Engineer: The target is a bacterial DUF4157 domain-containing protein: MIELLESWIDEINEAHKSDRRPCSVLQHQFEGYYRPELLRSSYFVVVKALPMPKMPELREAGLGDFLDNEDQLGGITYKDTYYLLPDVARDIGIHFHELVHVIQWRTLGARNFIQRYMEEIRRFGYSEKAPLEGMAYGLQRMFEKGVVSFDVEKKVVATL

The starting minibinder is: KKFSGNSEANRFLAAIIKLIKTATPDSEEELQEIFEDLEEADLSAEDIQELEEAVFDFVVETKDLSDDSYEVVERTLIFLKRLRKRRAQ

Predicted structure:
């Protein structure tokens, strides 16, 4: 099931490859937070509807709460690419949030990220109580507070 | 496109969007001329921030930009941020 989901994710990213924008266009906003190398290898796509997996095995695996709350999502991150609804795509804080997920995907690897994300949704639901989501929200709030920049990648790696 | 009642800022936005759409590796001289004109313009920090936001909005709204276009975007937003900070002290 994890392999099926990863294969679907790879197909989605390939299908949108011509529509993606490099996150290097956000370098001016994220100076001191995200390394330029990360921004150059990360991408966002603006879509009218978020690409969501429909395979029934996901409910059997415990992702029902996530699937039932999909209309609460403004964005979703798949590996090095995140997808945003148009109104959300102008929100710099949301870009910051999704880039935390890009680092989580990269650091854990796709299989481990999917497995951990599924386990957290089963235990905590789709909420800030789920550690992977909680990390992204917490770091986003620190960025939006704006007091002192910090190396987000180093902090995420240390906490994972 | 228009984003404010400041006609000079709207003129800069139009020039920047045109350069983004037509960007090539040879666009460097044109970009530097725009930056020099921005330095001399009587634009407030708020005008410059609105210009930054309008450029980013264009990137969000526009498909099929080239790598050269994204280079122009990145450099423009860096320049505008620096200019805005100087005008804000």
């Amino acid at each position: 099931m994890i392999e099926l989901l990863e294969s679907w994710i790879d197909e989605i990213n390939e299908a949108h490859k011509s529509d993606r924008r490099p996150c290097s266009v956000l370098q001016h906003q994220f100076e001191g937070y995200y390394r330029p190398e990360l921004l150059r290898s990360s991408y966002f796509v603006v879509v009218k509807a978020l690409p969501m997996p429909k395979m029934p095995e996901l409910r059997e695996a415990g992702l029902g709460d996530f699937l039932d709350n999909e209309d609460q999502l403004g964005g979703i991150t798949y590996k090095d690419t995140y997808y945003l609804l148009p109104d959300v795509a102008r929100d710099i804080g949301i870009h910051f949030h999704e880039l935390v997920h890009v680092i989580q995907w990269r650091t854990l690897g796709a299989r481990n990220f999917i497995q951990r994300y599924m386990e957290e949704i089963r235990r905590f639901g789709y909420s800030e109580k789920a550690p992977l989501e909680g990390m992204a929200y917490g770091l986003q709030r620190m960025f939006e507070k704006g007091v002192v920049s910090f190396d987000v990648e180093k902090k995420v790696v240390a906490t994972l | 496109k228009k984003f404010s009642g400041n006609s000079e800022a709207n003129r800069f936005l139009a020039a920047i969007i045109k350069l983004i759409k037509t960007a090539t590796p040879d666009s460097e001289e044109e970009l530097q001329e725009i930056f020099e004109d921005l330095e001399e313009a009587d634009l407030s920090a708020e005008d410059i921030q609105e210009l930054e936001e309008a450029v980013f909005d264009f990137v969000v709204e526009t498909k099929d930009l080239s790598d050269d276009s994204y280079e122009v975007v990145e450099r423009t937003l860096i320049f505008l941020k620096r200019l805005r900070k100087r005008r804000a002290q």

Analyst: All structures and binding effects here are model predictions, so experiments might show something different.

Engineer: What do the binder substitutions F56N and Y70F do to binding?

Analyst: They weaken predicted binding greatly. In the parent sequence, F56 rests against target L26, I92 and H95, and Y70 against target R21, P22 and V25. The variant has no reliable placement. Losing the hydrophobic ring at 56 is a plausible cause, though the two changes aren't separated.

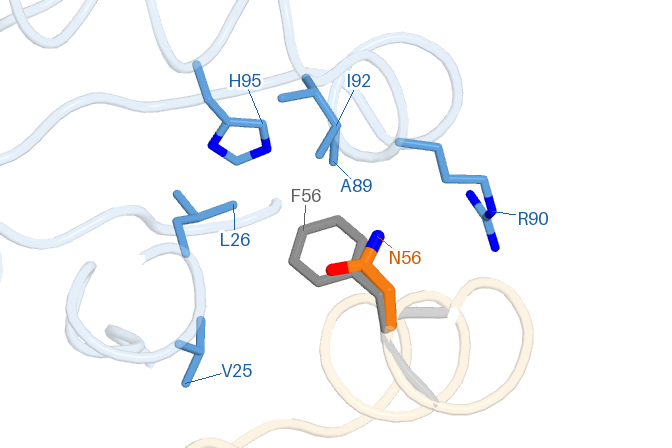
F56N overlaid on the earlier pose near target L26, I92 and H95, with the old side chain gray, the new one orange and target residues blue. Here and below, any dashes link polar atoms that lie close in one sampled model; the text goes by what most predictions agree on, which may be fewer bonds.

Engineer: What happens to affinity when Y70S and E74R are introduced?

Analyst: Predicted affinity falls sharply, and no dependable complex emerges. Serine probably cannot cover target R21, P22 and V25 as tyrosine does, while E74R reverses a charge beside target S24. Either could contribute.

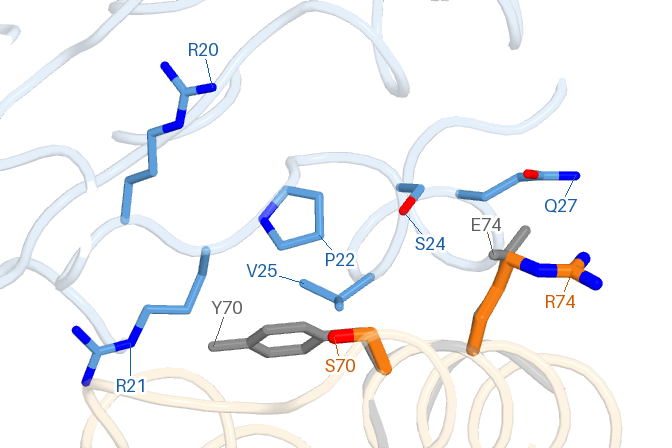
Y70S and E74R overlaid on the earlier pose near target R21, P22, S24 and V25.

Engineer: If the binder carried T62E, K63H and K81Y, would binding get stronger?

Analyst: No, it is predicted to weaken greatly. Binder position 62 keeps its backbone hydrogen bond to target R21, but replacing the lysines removes salt bridges to target D19 and E31. Y81 still touches target H28 but makes no hydrogen bond to its backbone. These losses seem to outweigh binder E74's new hydrogen bond to target S24 and contact with V25.

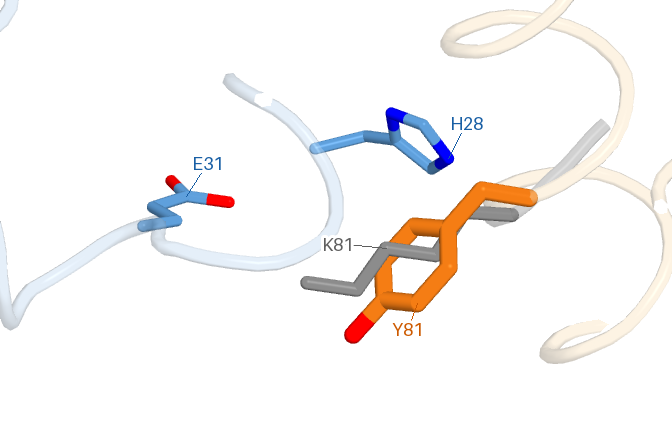
K81Y beside target H28 and E31.

Engineer: How do F56E, T62Y and Y70I alter recognition of the target?

Analyst: Modelled recognition becomes much worse, leaving the binder's position uncertain. F56E puts a charge where the ring meets hydrophobic target L26 and I92, which is probably costly. The other substitutions both alter residues that contact target R21, so blame may be shared.

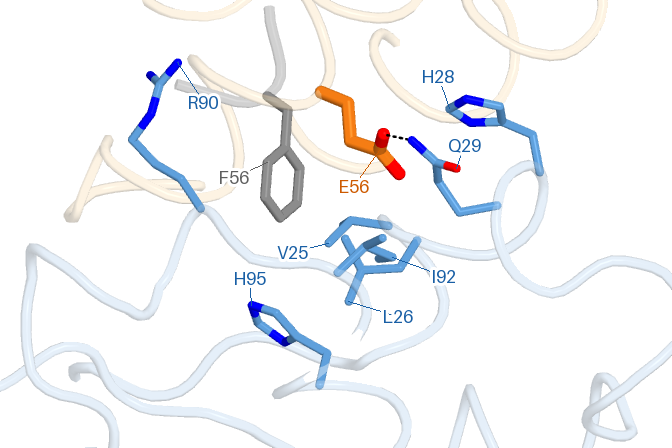
F56E with target L26, I92 and H95.

Engineer: How do E52Q, Y70F and L77S change affinity?

Analyst: The prediction is a large drop. The substituted residues' contacts don't explain it: Q52 still grazes target H28, S77 lies against it, and F70 keeps tyrosine's partners. Elsewhere, binder F56 trades target I92 for R90, and V60 loses its backbone hydrogen bond to target R21, suggesting a poorer fit.

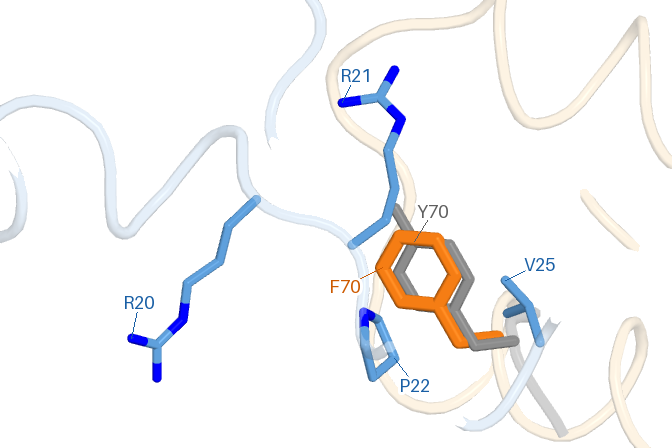
Y70F with target R21, P22 and V25.

Engineer: Do F56Q, E61R and I78L reduce affinity?

Analyst: Yes, computed affinity decreases steeply, with no trustworthy pose. Position 56 turns polar, and E61R replaces a salt bridge to target R90 with a potentially repulsive charge. Binder I78 only brushes target Q27 and H28, so its replacement may matter less.

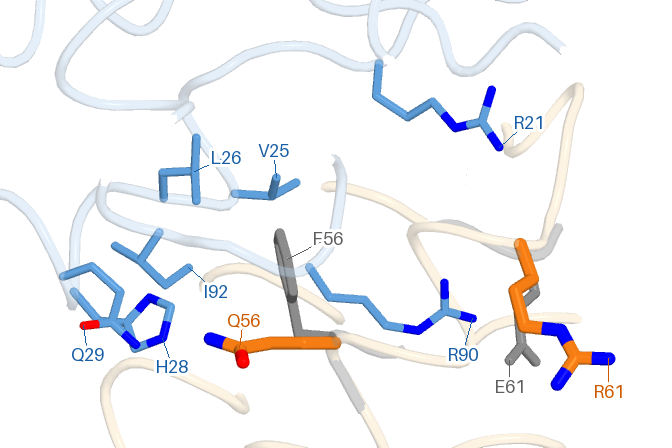
F56Q and E61R overlaid on the earlier pose near target L26, R90 and I92.

Engineer: What do F56Y, E61V and K63Y do to binding?

Analyst: They severely weaken predicted binding, and the binder cannot be placed reliably. The charges that pair with target R90 and D19 both disappear. Tyrosine keeps a ring at 56, but its hydroxyl may suit target L26 and I92 poorly.

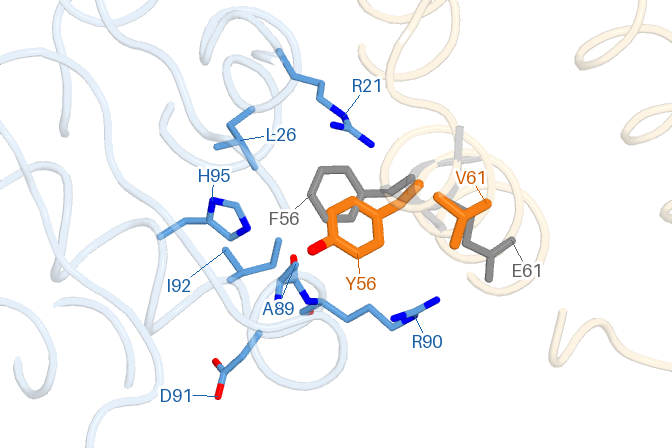
F56Y and E61V overlaid on the earlier pose near target L26, R90 and I92.

Engineer: What happens to affinity with L77T and I78V?

Analyst: Expected affinity falls a long way. Binder L77 leans on target H28 and I78 skims it, but the variant's contacts are too uncertain to explain the loss. Threonine and valine are relatively poor helix formers, so they might unsettle the binder's fourth helix.

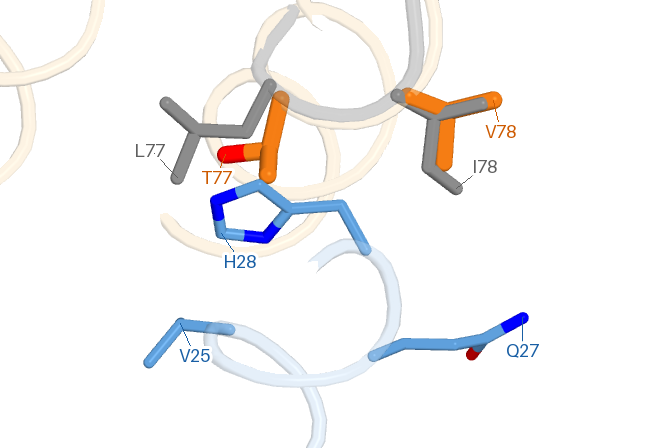
L77T and I78V overlaid on the earlier pose near target V25, Q27 and H28.

Engineer: If the binder carried E29G and E61D, would binding get stronger?

Analyst: Yes, it is predicted to strengthen, and both substitutions enter the parent sequence. Binder position 29, in the second helix, has no lasting target contact before or after. D61 keeps the salt bridge to target R90. The shorter acid might hold it with less flexibility, but this trial cannot credit either change alone.

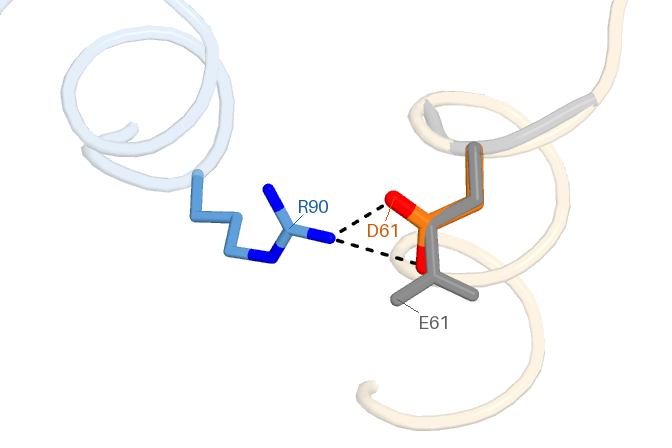
E61D beside target R90.

Engineer: How do D57E and E74Q alter recognition?

Analyst: Modelled recognition worsens. E57 keeps the salt bridge to target R90 and adds packing there, while Q74 stays against target S24 and gains a hydrogen bond to Q27. However, binder F56 loses target I92, which may cost more than those additions supply.

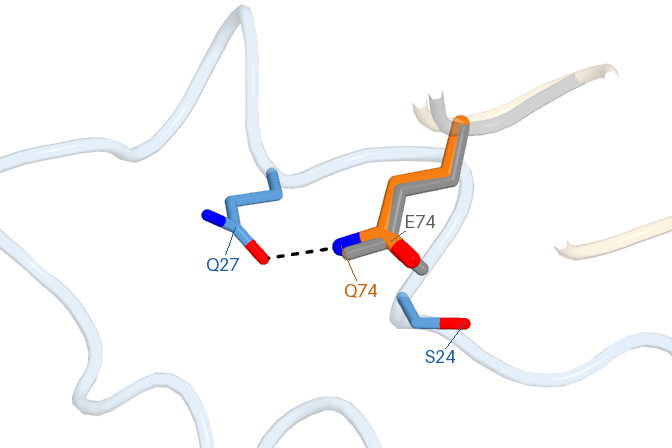
E74Q with target S24 and Q27.

Engineer: How do F56N, E74Q and I78Y change affinity?

Analyst: They are expected to lower it greatly, and no convincing arrangement appears. In the parent sequence, E74 touches target S24 and I78 touches target H28. Both change, but exchanging F56's ring for a small amide beside target L26 and I92 is again a likely contributor.

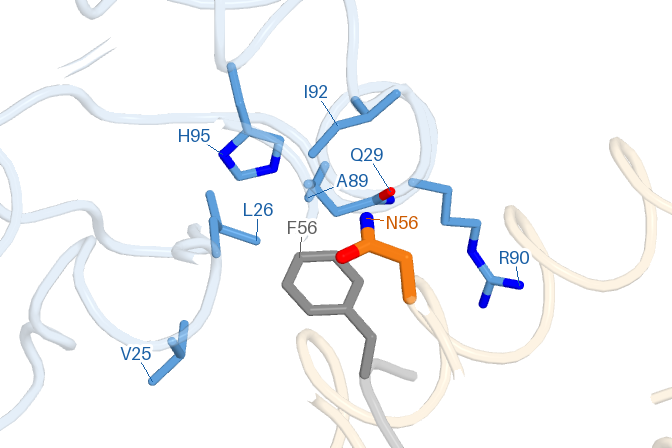
F56N with target L26, I92 and H95.

Engineer: Do K63Y and Y70N reduce affinity?

Analyst: Yes, predicted affinity decreases heavily, without a settled binding mode. Binder K63 lies against target D19 beforehand, and Y70 spans target R21, P22 and V25. Asparagine is probably too small and polar for that patch, although its effect isn't isolated.

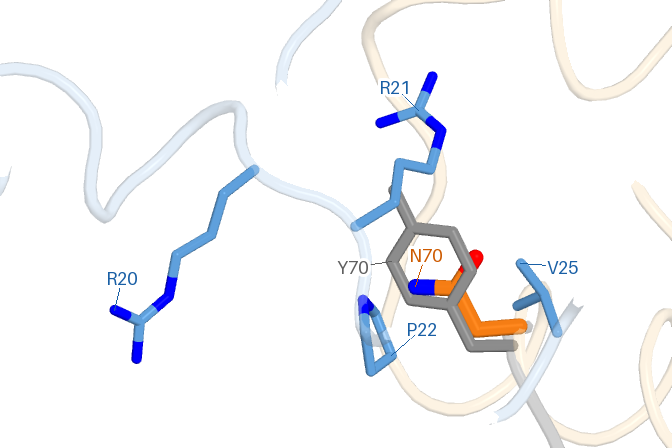
Y70N with target R21, P22 and V25.

Engineer: What do K63P and L77G do to binding?

Analyst: They strengthen predicted binding, and both join the parent sequence. P63 keeps the contact with target D19 and may stiffen the binder's loop. G77 mostly gives up target H28, as does binder I78, and T62 loses its backbone hydrogen bond to target R21. In exchange, binder F56 gains target F44 and R90, D57 packs against that arginine, and D64 no longer sits close to the like charge of target D19. The binder may simply seat better.

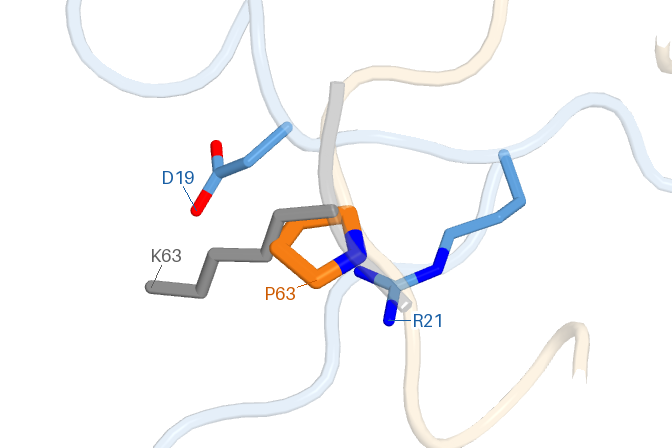
K63P beside target D19 and R21.

Engineer: What happens to affinity when F56Y, P63L and E74R are introduced?

Analyst: Computed affinity falls sharply, and the binder moves to another surface. Position 56 leaves the patch around target L26, F44 and I92 for M142, V147 and F150. L63 now meets target E128, and R74 meets target G146. This suggests the original site no longer fits.

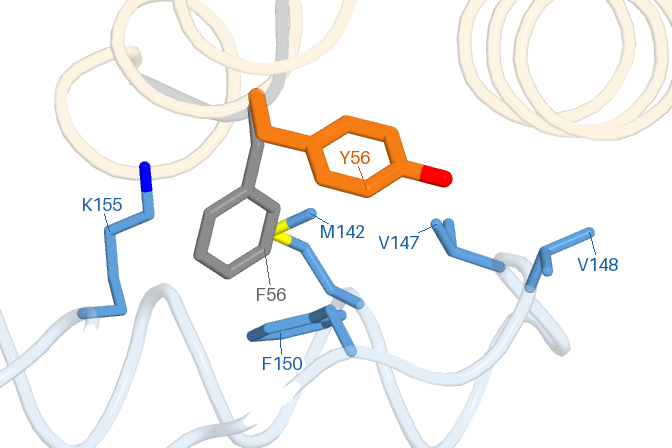
F56Y near target M142, V147 and F150, with the old binder overlaid on the new pose.

Engineer: If the binder carried P63F, D64N and K81E, would binding get stronger?

Analyst: No, it is predicted to become far weaker, with no reliable docking. Binder K81 hydrogen-bonds to the backbone of target H28 and pairs with E31, which glutamate would probably repel. The two loop changes near target D19 may add to the damage.

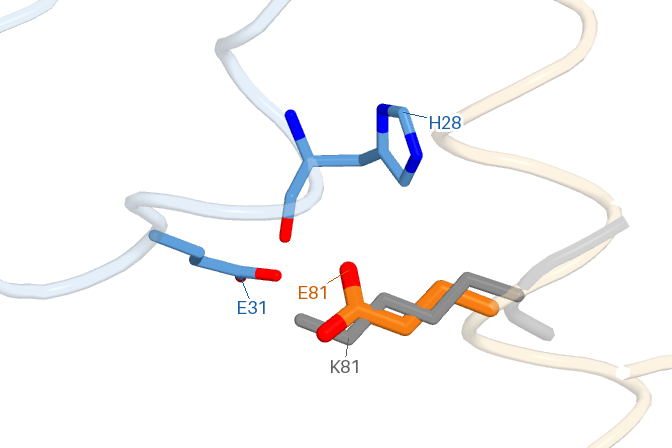
K81E beside target H28 and E31.

Engineer: How do V60K and Y70V alter recognition?

Analyst: Predicted recognition worsens greatly, and the new contacts are unresolved. Binder V60 sits against target A89 and R90, with its backbone bonded to R21, so lysine would bring positive charge near two arginines. Y70V also removes the ring covering target P22 and V25. Both could hurt.

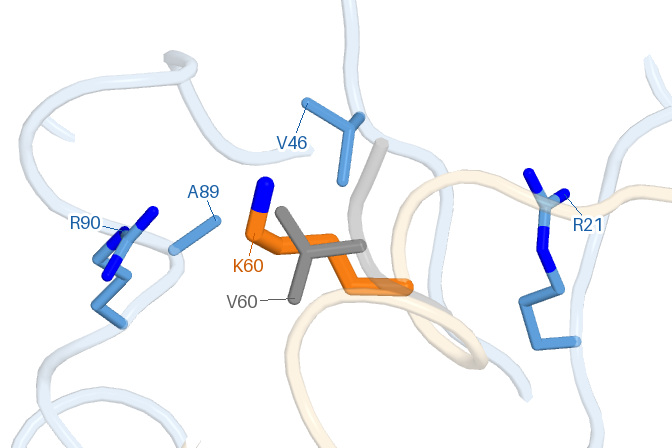
V60K with target R21, A89 and R90.

Engineer: How do F3T and K85I change affinity?

Analyst: They leave predicted affinity about the same, so the parent sequence stays. Neither binder position engages the target consistently before or after, which probably explains the result.

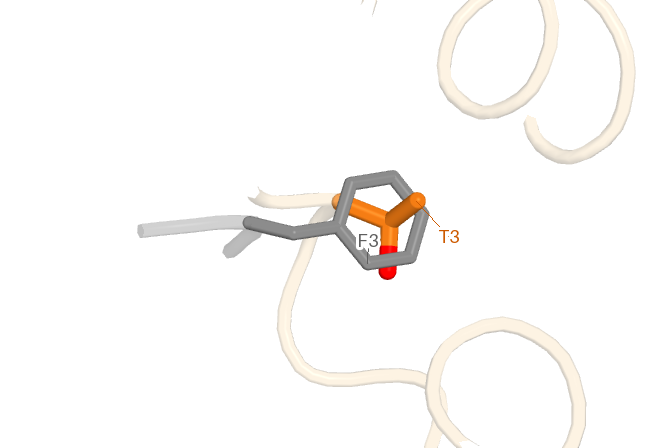
F3T, with no target residue close enough to draw.

Engineer: Do L38V, D64G and I78F reduce affinity?

Analyst: No, computed affinity increases, and all three are kept. Where I78 only grazes target H28, F78 lies across Q27, H28 and E31, plausibly because the ring offers a broader surface. G64 removes an acid near target D19, and binder V59 and P63 gain packing on target R21. Binder position 38 has no stable target contact either way. The individual contributions remain unknown.

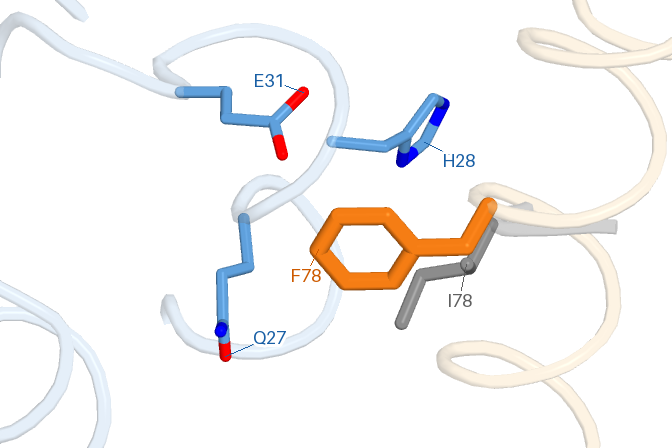
I78F with target Q27, H28 and E31.

Engineer: Which design is best overall?

Analyst: The one carrying E29G, L38V, E61D, K63P, D64G, L77G and I78F, which is predicted to bind far better than the start, with a confidently modelled interface.

Its sequence is: KKFSGNSEANRFLAAIIKLIKTATPDSEGELQEIFEDVEEADLSAEDIQELEEAVFDFVVDTPGLSDDSYEVVERTGFFLKRLRKRRAQ

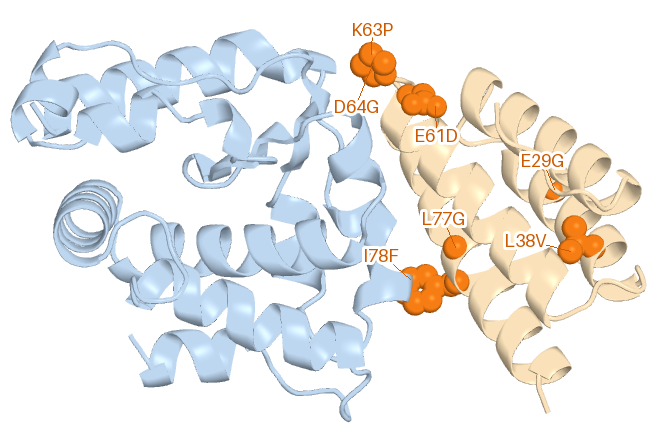
The whole final complex, with the target pale blue, the binder pale orange and side chains that differ from the start as orange spheres.

Engineer: What does this target want from a binder?

Analyst: On the binder's third helix, the predictions favor phenylalanine at 56 against target L26, F44, I92 and H95, and short acids at 57 and 61 for target R90. Binder V59 and V60 supply compact packing and backbone hydrogen bonds to target R21. Proline at 63 and glycine at 64 appear to suit the following loop.

On the fourth helix, they favor Y70 and V73 over the patch around target V25, E74 bonded to target S24, and phenylalanine at 78 against target H28. Binder K81 and R82 provide positive partners for target E31, while position 77 need not be bulky.

They argue against replacing F56 or Y70, even with the other aromatic residue, placing positive charge near target R90, or removing the lysine at 81. Each of those warnings is an inference, because every trial combines substitutions.